User: The target is Replication P: MSQVTTLNQTTTKQAPVIAEKLIDRVFEQLIASCPTLLTVQPEQLKILKQQWILGFAENGIKTFEQVKRGMAAARAKTNGYLPSVGEFISWCNNYNNHELGLPTLEELEARLQKYFGYAKEPHNFKFRSRAEYYLLKTIYDGYGKKKWEDCQKAMPKILAEVVEKARTGFEFPQIPELLEKKPKVIPPEVSKNGLAKIKEIMGIA

The starting design is a 70-residue minibinder: SKEELAKKLREKGSYYSGEAYEIFLEYVREDAGIPLSFDQKREISEILYELGIDFSLPGEAEEFVKEVFN

The predicted pose of the binder on its target:
Amino acid sequence: MSQVTTLNQTTTKQAPVIAEKLIDRVFEQLIASCPTLLTVQPEQLKILKQQWILGFAENGIKTFEQVKRGMAAARAKTNGYLPSVGEFISWCNNYNNHELGLPTLEELEARLQKYFGYAKEPHNFKFRSRAEYYLLKTIYDGYGKKKWEDCQKAMPKILAEVVEKARTGFEFPQIPELLEKKPKVIPPEVSKNGLAKIKEIMGIA
Amino acid sequence: SKEELAKKLREKGSYYSGEAYEIFLEYVREDAGIPLSFDQKREISEILYELGIDFSLPGEAEEFVKEVFN
């Protein structure tokens, strides 16, 4: 990349120096992974960088972490073409499930099973995030009395919706702190009936 | 073993908890070899919550294990 773009940046009194340096660094690294930038004329490159600065501002790309994520995606591409600013922005925000504190679809069934024991005492469950609390509670409340097959069929869509909410900064509800009270003392005959029911469910004589 | 299950329940020691539920279900699947459906697991969790057994009290974990698996 030519140093000529640096001269234009030093004469731009009103533009933030940090924003211009960030974009210059992004484009320096993109040349290594997107060789088509080597064919762009200097005047066209200035316009391209200005459009990316505007795109970042309009779409809330404000942090080094977002840009670092976009750069990692650019390095992983199988082709050498420069991404559009919209495509790069989508990479900046493409958090995976674990980064969002959410399970993958493969993990979801096991997480939901563990949640069963805490559904009435959610403050005692170690959710990975408020997003995971929302996810597990939504499934349990909506499908707790439905056939398991219906719940399984709904899981991919529900998970995808929660992942998208998390990626876009949705503010999930707080995990309840004060819903639990100690259970009442249960008479021995009721306790014996409950134990017998557990045996019946497990098929033990 | 059943003795190990009782020990784990006693050490986690509340009259209900999600941890006791997790310990119980792990034993059922891994050691007892009993397959449970999602609905059966959910029903068991509700019963354990209602029972409210305080496994930290002397003998309660052992009696639970004896009653359920005998």
């Amino acid at each position: 990349m030519s140093q000529v773009t640096t001269l234009n940046q030093t004469t731009t009194k009103q533009a933030p120096v940090i924003a211009e340096k960030l974009i210059d660094r992004v484009f320096e690294q993109l040349i290594a992974s997107c060789p088509t930038l080597l064919t762009v004329q200097p005047e066209q490159l200035k316009i391209l960088k200005q459009q990316w600065i505007l795109g970042f501002a309009e779409n809330g790309i404000k942090t080094f972490e977002q840009v670092k994520r976009g750069m990692a995606a650019a390095r992983a591409k199988t082709n050498g073409y420069l991404p559009s600013v919209g495509e790069f922005i989508s990479w900046c925000n493409n958090y995976n499930n674990h980064e969002l504190g959410l399970p993958t679809l493969e993990e979801l069934e096991a997480r939901l099973q563990k949640y069963f024991g805490y559904a009435k005492e959610p403050h005692n469950f170690k959710f990975r995030s408020r997003a995971e609390y929302y996810l597990l509670k939504t499934i349990y409340d909506g499908y707790g009395k439905k056939k398991w097959e219906d719940c399984q069929k709904a899981m991919p869509k529900i998970l995808a919706e929660v992942v998208e909410k998390a990626r876009t900064g949705f503010e999930f509800p707080q995990i309840p702190e004060l819903l639990e009270k100690k259970p009442k003392v249960i008479p021995p005959e009721v306790s014996k009936n409950g134990l017998a029911k557990i045996k019946e469910i497990m098929g033990i004589a | 073993s059943k003795e190990e299950l009782a020990k784990k329940l006693r050490e986690k020691g509340s009259y209900y908890s999600g941890e006791a539920y997790e310990i119980f279900l792990e034993y059922v699947r891994e050691d007892a070899g009993i397959p449970l459906s999602f609905d059966q697991k959910r029903e068991i969790s509700e019963i354990l919550y209602e029972l409210g057994i305080d496994f930290s009290l002397p003998g309660e974990a052992e009696e639970f294990v004896k009653e359920v698996f005998n």

Where do they meet?

Model: The binder's second and third helices cover a target patch around Gln113, Phe116 and Tyr118. With the fourth helix, they also meet a nonpolar stripe formed by Leu195, Ile198, Ile201 and Met202. Here, residues numbered above 100 are the target's, and the rest are the binder's. All structures and changes in binding are computed, not measured.

User: The first mutant is Tyr21→Leu + Gln40→Lys. What happens?

Model: Tyr21 hydrogen-bonds to the Gln113 backbone and touches Lys114, Phe116 and Gly117, while Gln40 bonds to the Ile201 backbone. Predicted binding is about level, so the start remains the current lead. Leu21 only grazes Gly117, and Lys40 rests against Ile201, suggesting that neither hydrogen bond is essential.

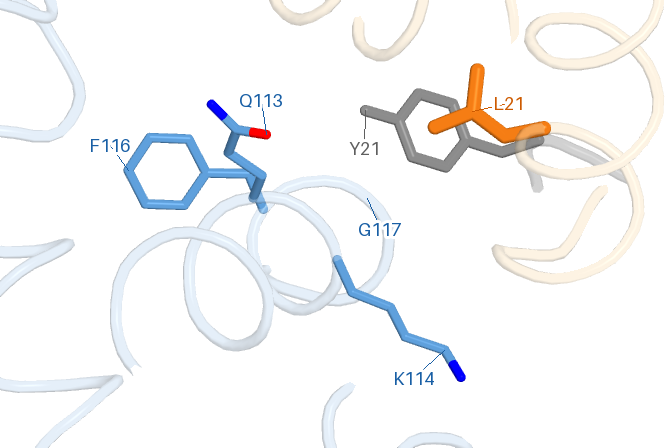
Tyr21→Leu near Gln113, Lys114, Phe116 and Gly117, with the old side chain gray, the new one orange and target residues blue. Throughout, dashed lines are the polar contacts of just the one model drawn; some don't hold up in repeat predictions, and the text doesn't count them.

User: What about Tyr21→Phe + Glu22→Ile?

Model: Besides Tyr21, this replaces a glutamate hydrogen-bonded to Tyr118. It is a predicted loss. Phe21 touches only Phe116, and Ile22 lies against Gln113 and Lys114. Removing both polar anchors together may be the cost.

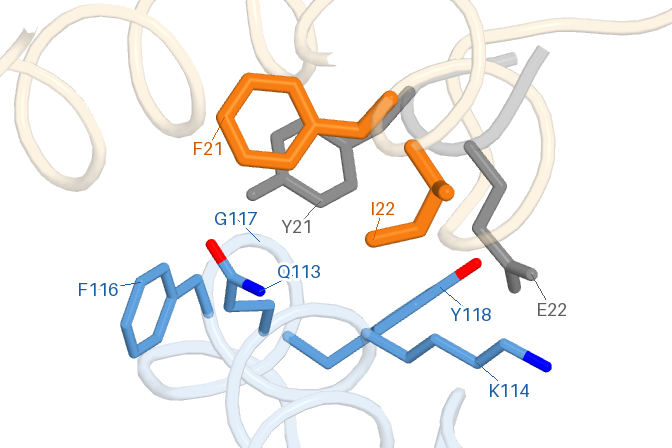
Tyr21→Phe + Glu22→Ile beside target Gln113, Phe116 and Tyr118.

User: And Glu43→Lys + Phe69→Met?

Model: Glu43 forms a salt bridge with Lys197 and touches Ile201; Phe69 covers Met202 and Ile204. The prediction hardly moves. Both replacements keep the nonpolar contacts, so the salt bridge appears dispensable.

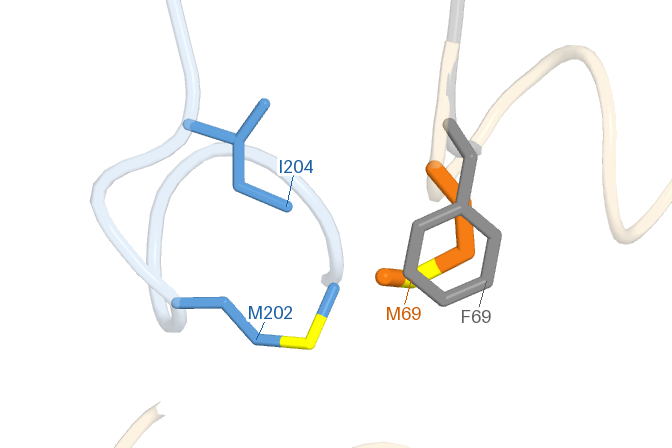
Phe69→Met with target Met202 and Ile204.

User: What does Tyr49→Lys do alone?

Model: Tyr49, in the third helix, lies against Lys120. The mutant is a poorer predicted binder and cannot be placed reliably on the target. Trading an aromatic ring for a positive charge beside a lysine plausibly causes repulsion.

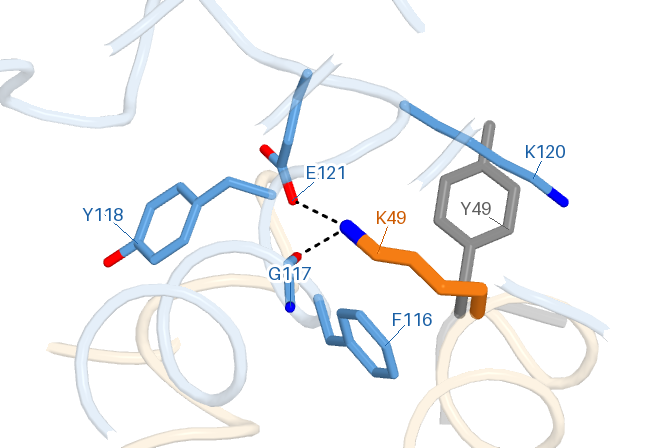
Tyr49→Lys near target Lys120 and Glu121.

User: How does Tyr15→Phe + Tyr21→Leu fare?

Model: Tyr15 reaches from a loop to Lys182 and Pro183, and Tyr21 sits on the Gln113 patch. The pair gives a predicted loss. Phe15 has no lasting contact, and Leu21 touches only Gly117. Elsewhere, Phe24 leaves Ile198 and Phe69 leaves Met202, so looser packing may contribute.

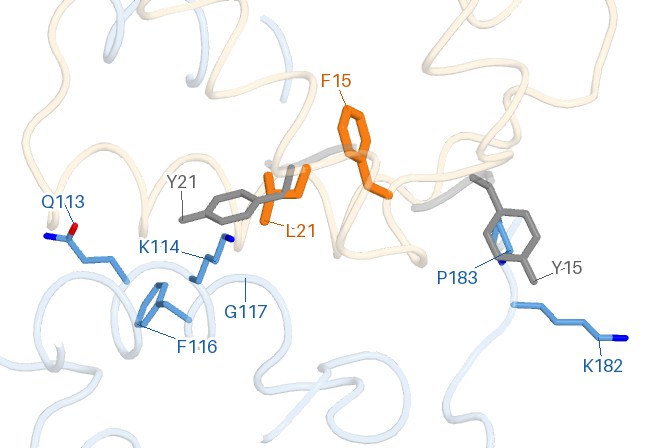
Tyr15→Phe + Tyr21→Leu with target Gln113, Gly117, Lys182 and Pro183.

User: And Tyr15→Ser + Tyr16→Val?

Model: Tyr16 touches Glu121 and Glu180, adding to Tyr15's loop contacts. Predicted binding is essentially unchanged. Ser15 has no stable partner and Val16 just brushes Glu121, which suggests that these rings contribute little.

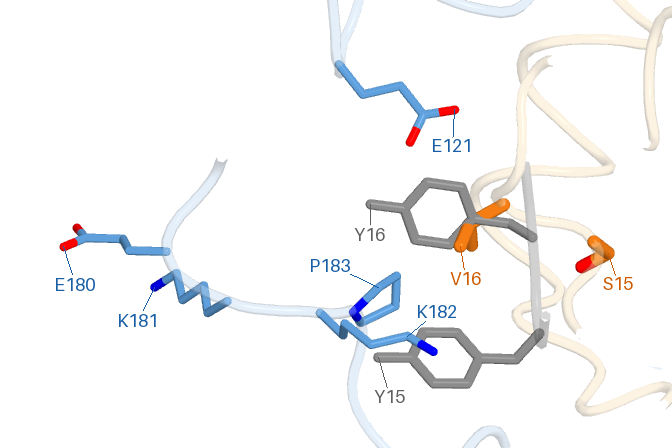
Tyr15→Ser + Tyr16→Val near target Glu121, Glu180 and Lys182.

User: What about Ser45→Trp + Phe64→Lys?

Model: Ser45 sits against Phe116, and Phe64 against Leu195. This is a poorer predicted binder, with no dependable bound structure. Tryptophan could crowd its site, or lysine could put a charge on the nonpolar stripe; the pair cannot separate these effects.

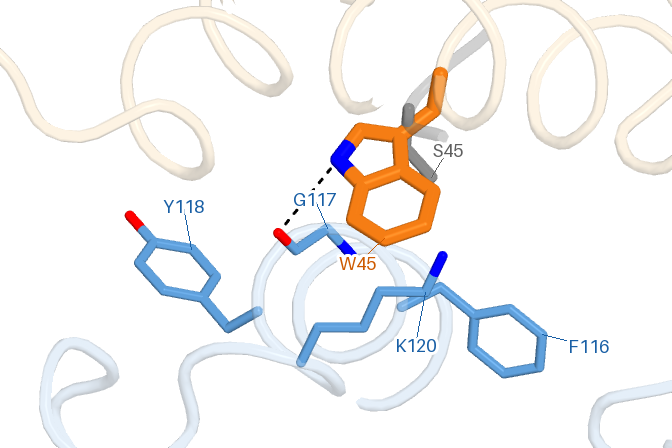
Ser45→Trp beside target Phe116, Gly117 and Lys120.

User: And Tyr21→Leu + Glu67→Thr?

Model: Along with the tyrosine on the Gln113 patch, this replaces a fourth-helix residue that touches Leu195 and bonds through its backbone to Lys199. The prediction stays about level. Leu21 again grazes Gly117, and Thr67 keeps both contacts, probably because neither requires a carboxylate.

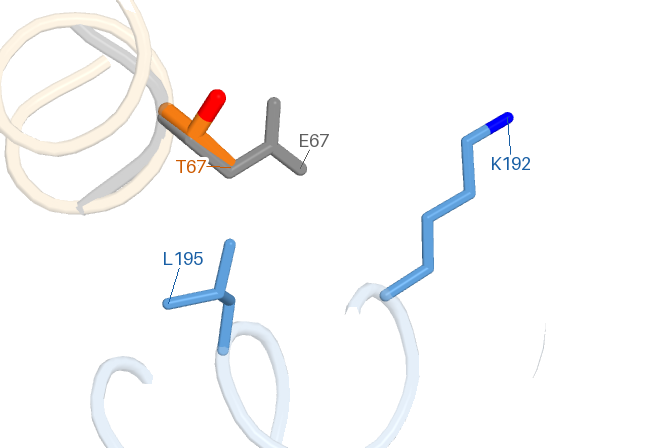
Glu67→Thr near target Lys192 and Leu195.

User: What happens with Arg42→Ile + Glu43→Ile?

Model: Arg42 touches Phe116 and Tyr140 and hydrogen-bonds to the Gly144 backbone, while Glu43 pairs with Lys197. A large predicted loss follows, leaving the binder's placement uncertain. Since Glu43 tolerates lysine, I suspect the missing arginine, though two adjacent isoleucines might also strain the helix.

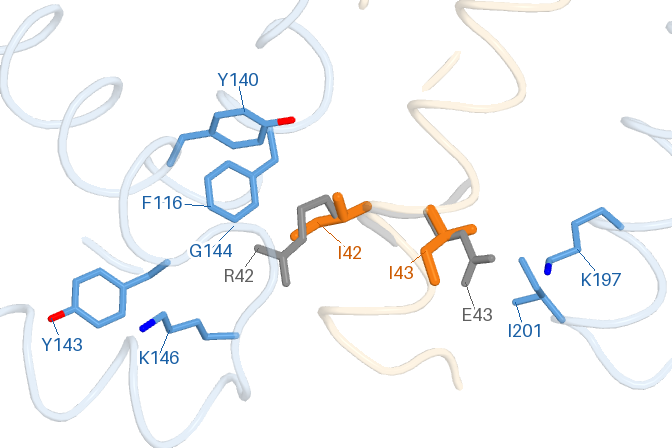
Arg42→Ile + Glu43→Ile with target Phe116, Tyr140, Gly144 and Lys197.

User: And Phe69→Tyr?

Model: Phe69 covers Met202 and Ile204. Adding a hydroxyl makes little predicted difference. Tyr69 keeps only Ile204, so this end of the interface seems forgiving.

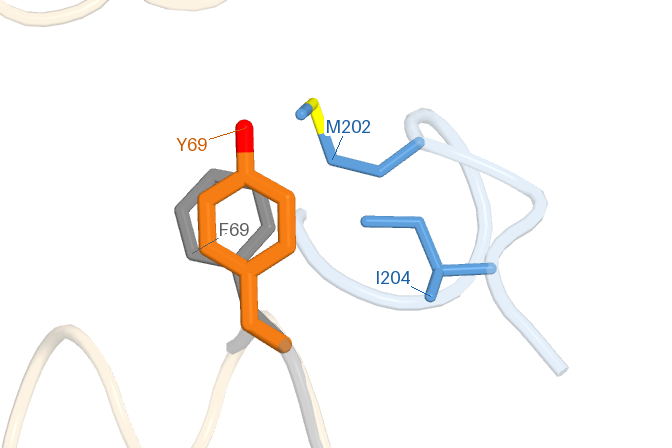
Phe69→Tyr with target Met202 and Ile204.

User: What does Lys41→Val do?

Model: Lys41, in the third helix, lies against Gln113. The substitution is a predicted gain, and this mutant becomes the current lead. Val41 lightly touches Gln113 and Phe116, while Arg29 gains a hydrogen bond to Gln113. The shorter, uncharged side chain may let that arginine approach.

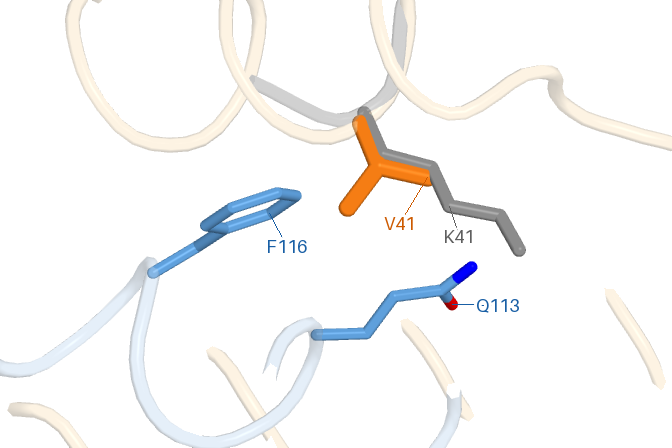
Lys41→Val beside target Gln113 and Phe116.

User: On that background, what about Gly18→His + Glu22→Ile?

Model: The Gly18 backbone bonds to Glu121, and Glu22 touches Lys114 and bonds to Tyr118. The predicted loss is large, and no reliable complex emerges. Histidine may not fit where glycine approaches the target, but Ile22 is also suspect, having now appeared in two losses.

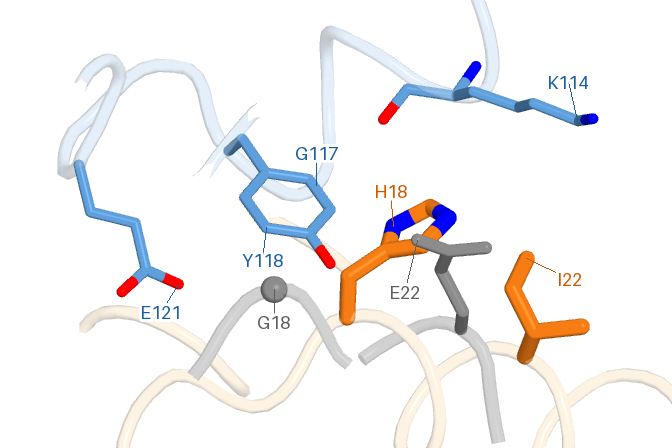
Gly18→His + Glu22→Ile near target Lys114, Tyr118 and Glu121.

User: And Gly18→Asn + Leu25→Gln?

Model: In the second helix, Gly18 bonds to Glu121 and Leu25 skims Gln113. This is a far poorer predicted binder, with no trustworthy contacts to inspect. That fits a need for glycine at position 18, although neither mutant isolates it.

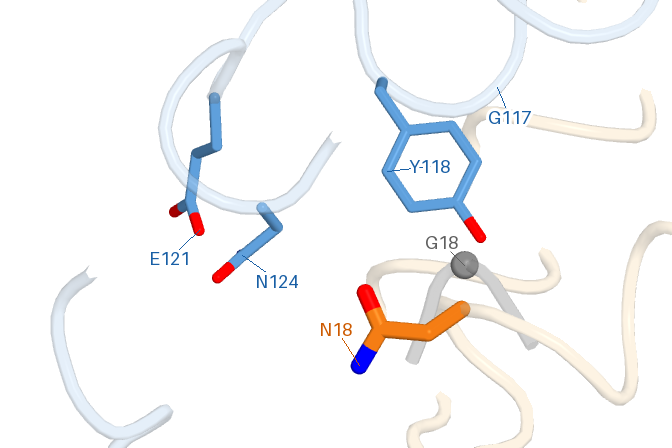
Gly18→Asn near target Gly117, Tyr118 and Glu121.

User: How about Phe38→Met + Leu51→Met?

Model: At one end of the third helix, Phe38 contacts Glu109, Leu112, Gln113, Phe116 and Trp148. At the other, Leu51 meets Ser191, Gly194 and Leu195. The mutant is a better predicted binder, so both substitutions join the current lead. Met38 keeps Gln113, Phe116 and Trp148, and Met51 keeps the leucine's partners. Flexible methionines may settle more comfortably, but the contacts do not explain the gain.

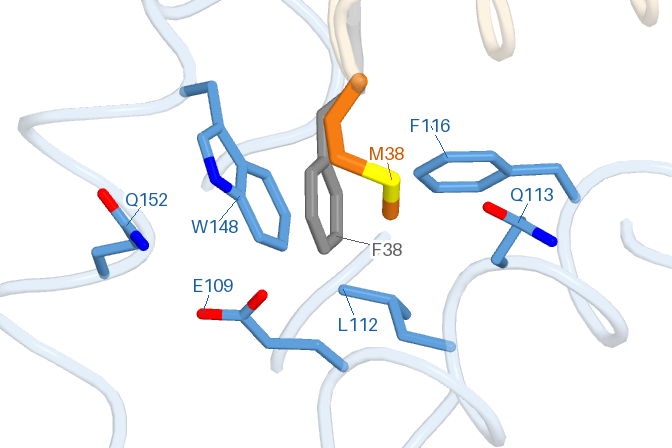
Phe38→Met among target Leu112, Gln113, Phe116 and Trp148.

User: And Tyr21→Ser + Ile34→Val?

Model: Tyr21 still bonds to Gln113 and touches Lys114 and Gly117, while loop residue Ile34 covers Met202 and Ile204. Shrinking both brings a predicted loss. Ser21 scarcely reaches Gly117 and Val34 keeps only Met202, so reduced packing is the likely cause.

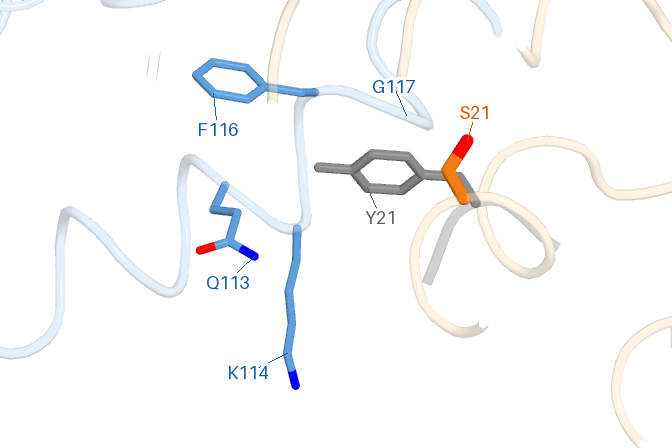
Tyr21→Ser near target Gln113, Lys114 and Gly117.

User: What about Tyr21→Leu + Tyr49→Asp?

Model: Tyr21 has those same partners; Tyr49 now touches Lys120 and Glu121, and its backbone bonds to Lys184. The result is a large predicted loss. Leu21 touches Phe116, and Asp49 forms a salt bridge with Lys120. Since lysine at position 49 also fares poorly, the ring probably offers something neither charge replaces, though Leu21 may share the blame.

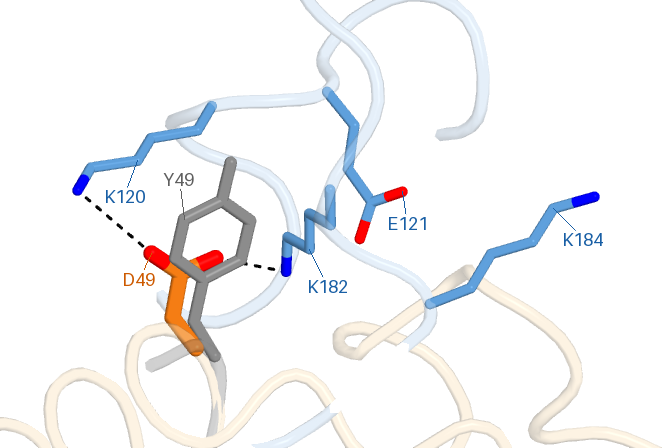
Tyr49→Asp with target Lys120, Glu121 and Lys184.

User: And Tyr15→Glu + Leu25→Val?

Model: In the current lead, Tyr15 touches Lys181 and Leu25 rests on Gln113. This is a predicted gain, and both substitutions are kept. Glu15 has no persistent contact and Val25 only brushes Gln113, but Tyr21 picks up Phe116, Val68 meets Ile198 and Phe69 regains Met202. The binder may seat better overall, or glutamate may suit the nearby target lysines.

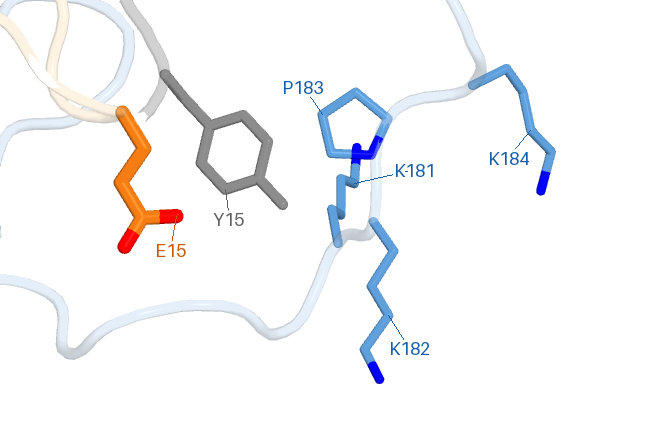
Tyr15→Glu near target Lys181, Lys182 and Lys184.

User: Which design is best overall?

Model: That last mutant, a far better predicted binder than the start, with a confidently modelled interface. It carries Tyr15→Glu + Leu25→Val + Phe38→Met + Lys41→Val + Leu51→Met.

Its sequence is: SKEELAKKLREKGSEYSGEAYEIFVEYVREDAGIPLSMDQVREISEILYEMGIDFSLPGEAEEFVKEVFN

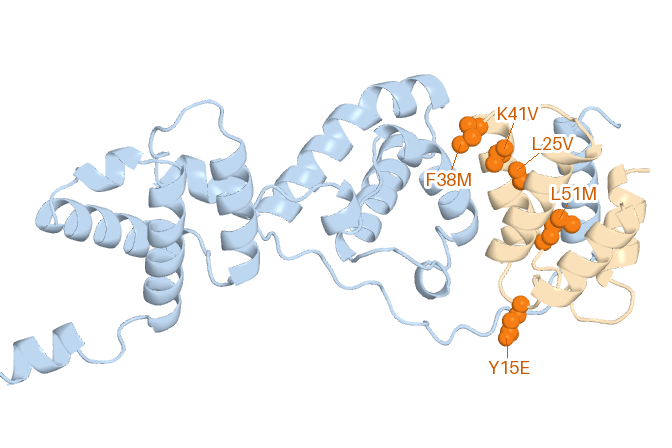
The final complex, with the target pale blue, the binder pale orange and the substituted side chains as orange spheres.

User: What does this target want from a binder?

Model: The predictions favor nonpolar cover from Leu195 to Met202, supplied by Phe24, Ile34, Ile44, Ile47, Met51 and Phe64. On the other patch, they favor Met38 against Phe116 and Trp148, Arg42 reaching the Gly144 backbone, Glu22 bonding to Tyr118, and Tyr49 against Lys120. Small side chains appear to suit positions 18 and 45. Near Gln113, they favor compact valines at 25 and 41, though only Val41 shows a predicted gain on its own; most other preferences are inferred from paired substitutions or modelled contacts.

Positions 16, 40, 43, 67 and 69 look tolerant, while Tyr21 is replaceable only in some combinations. The predictions argue against a charge at 49 and, less directly, against bulk at 18 or 45, lysine at 64, and isoleucine in place of Glu22 or Arg42.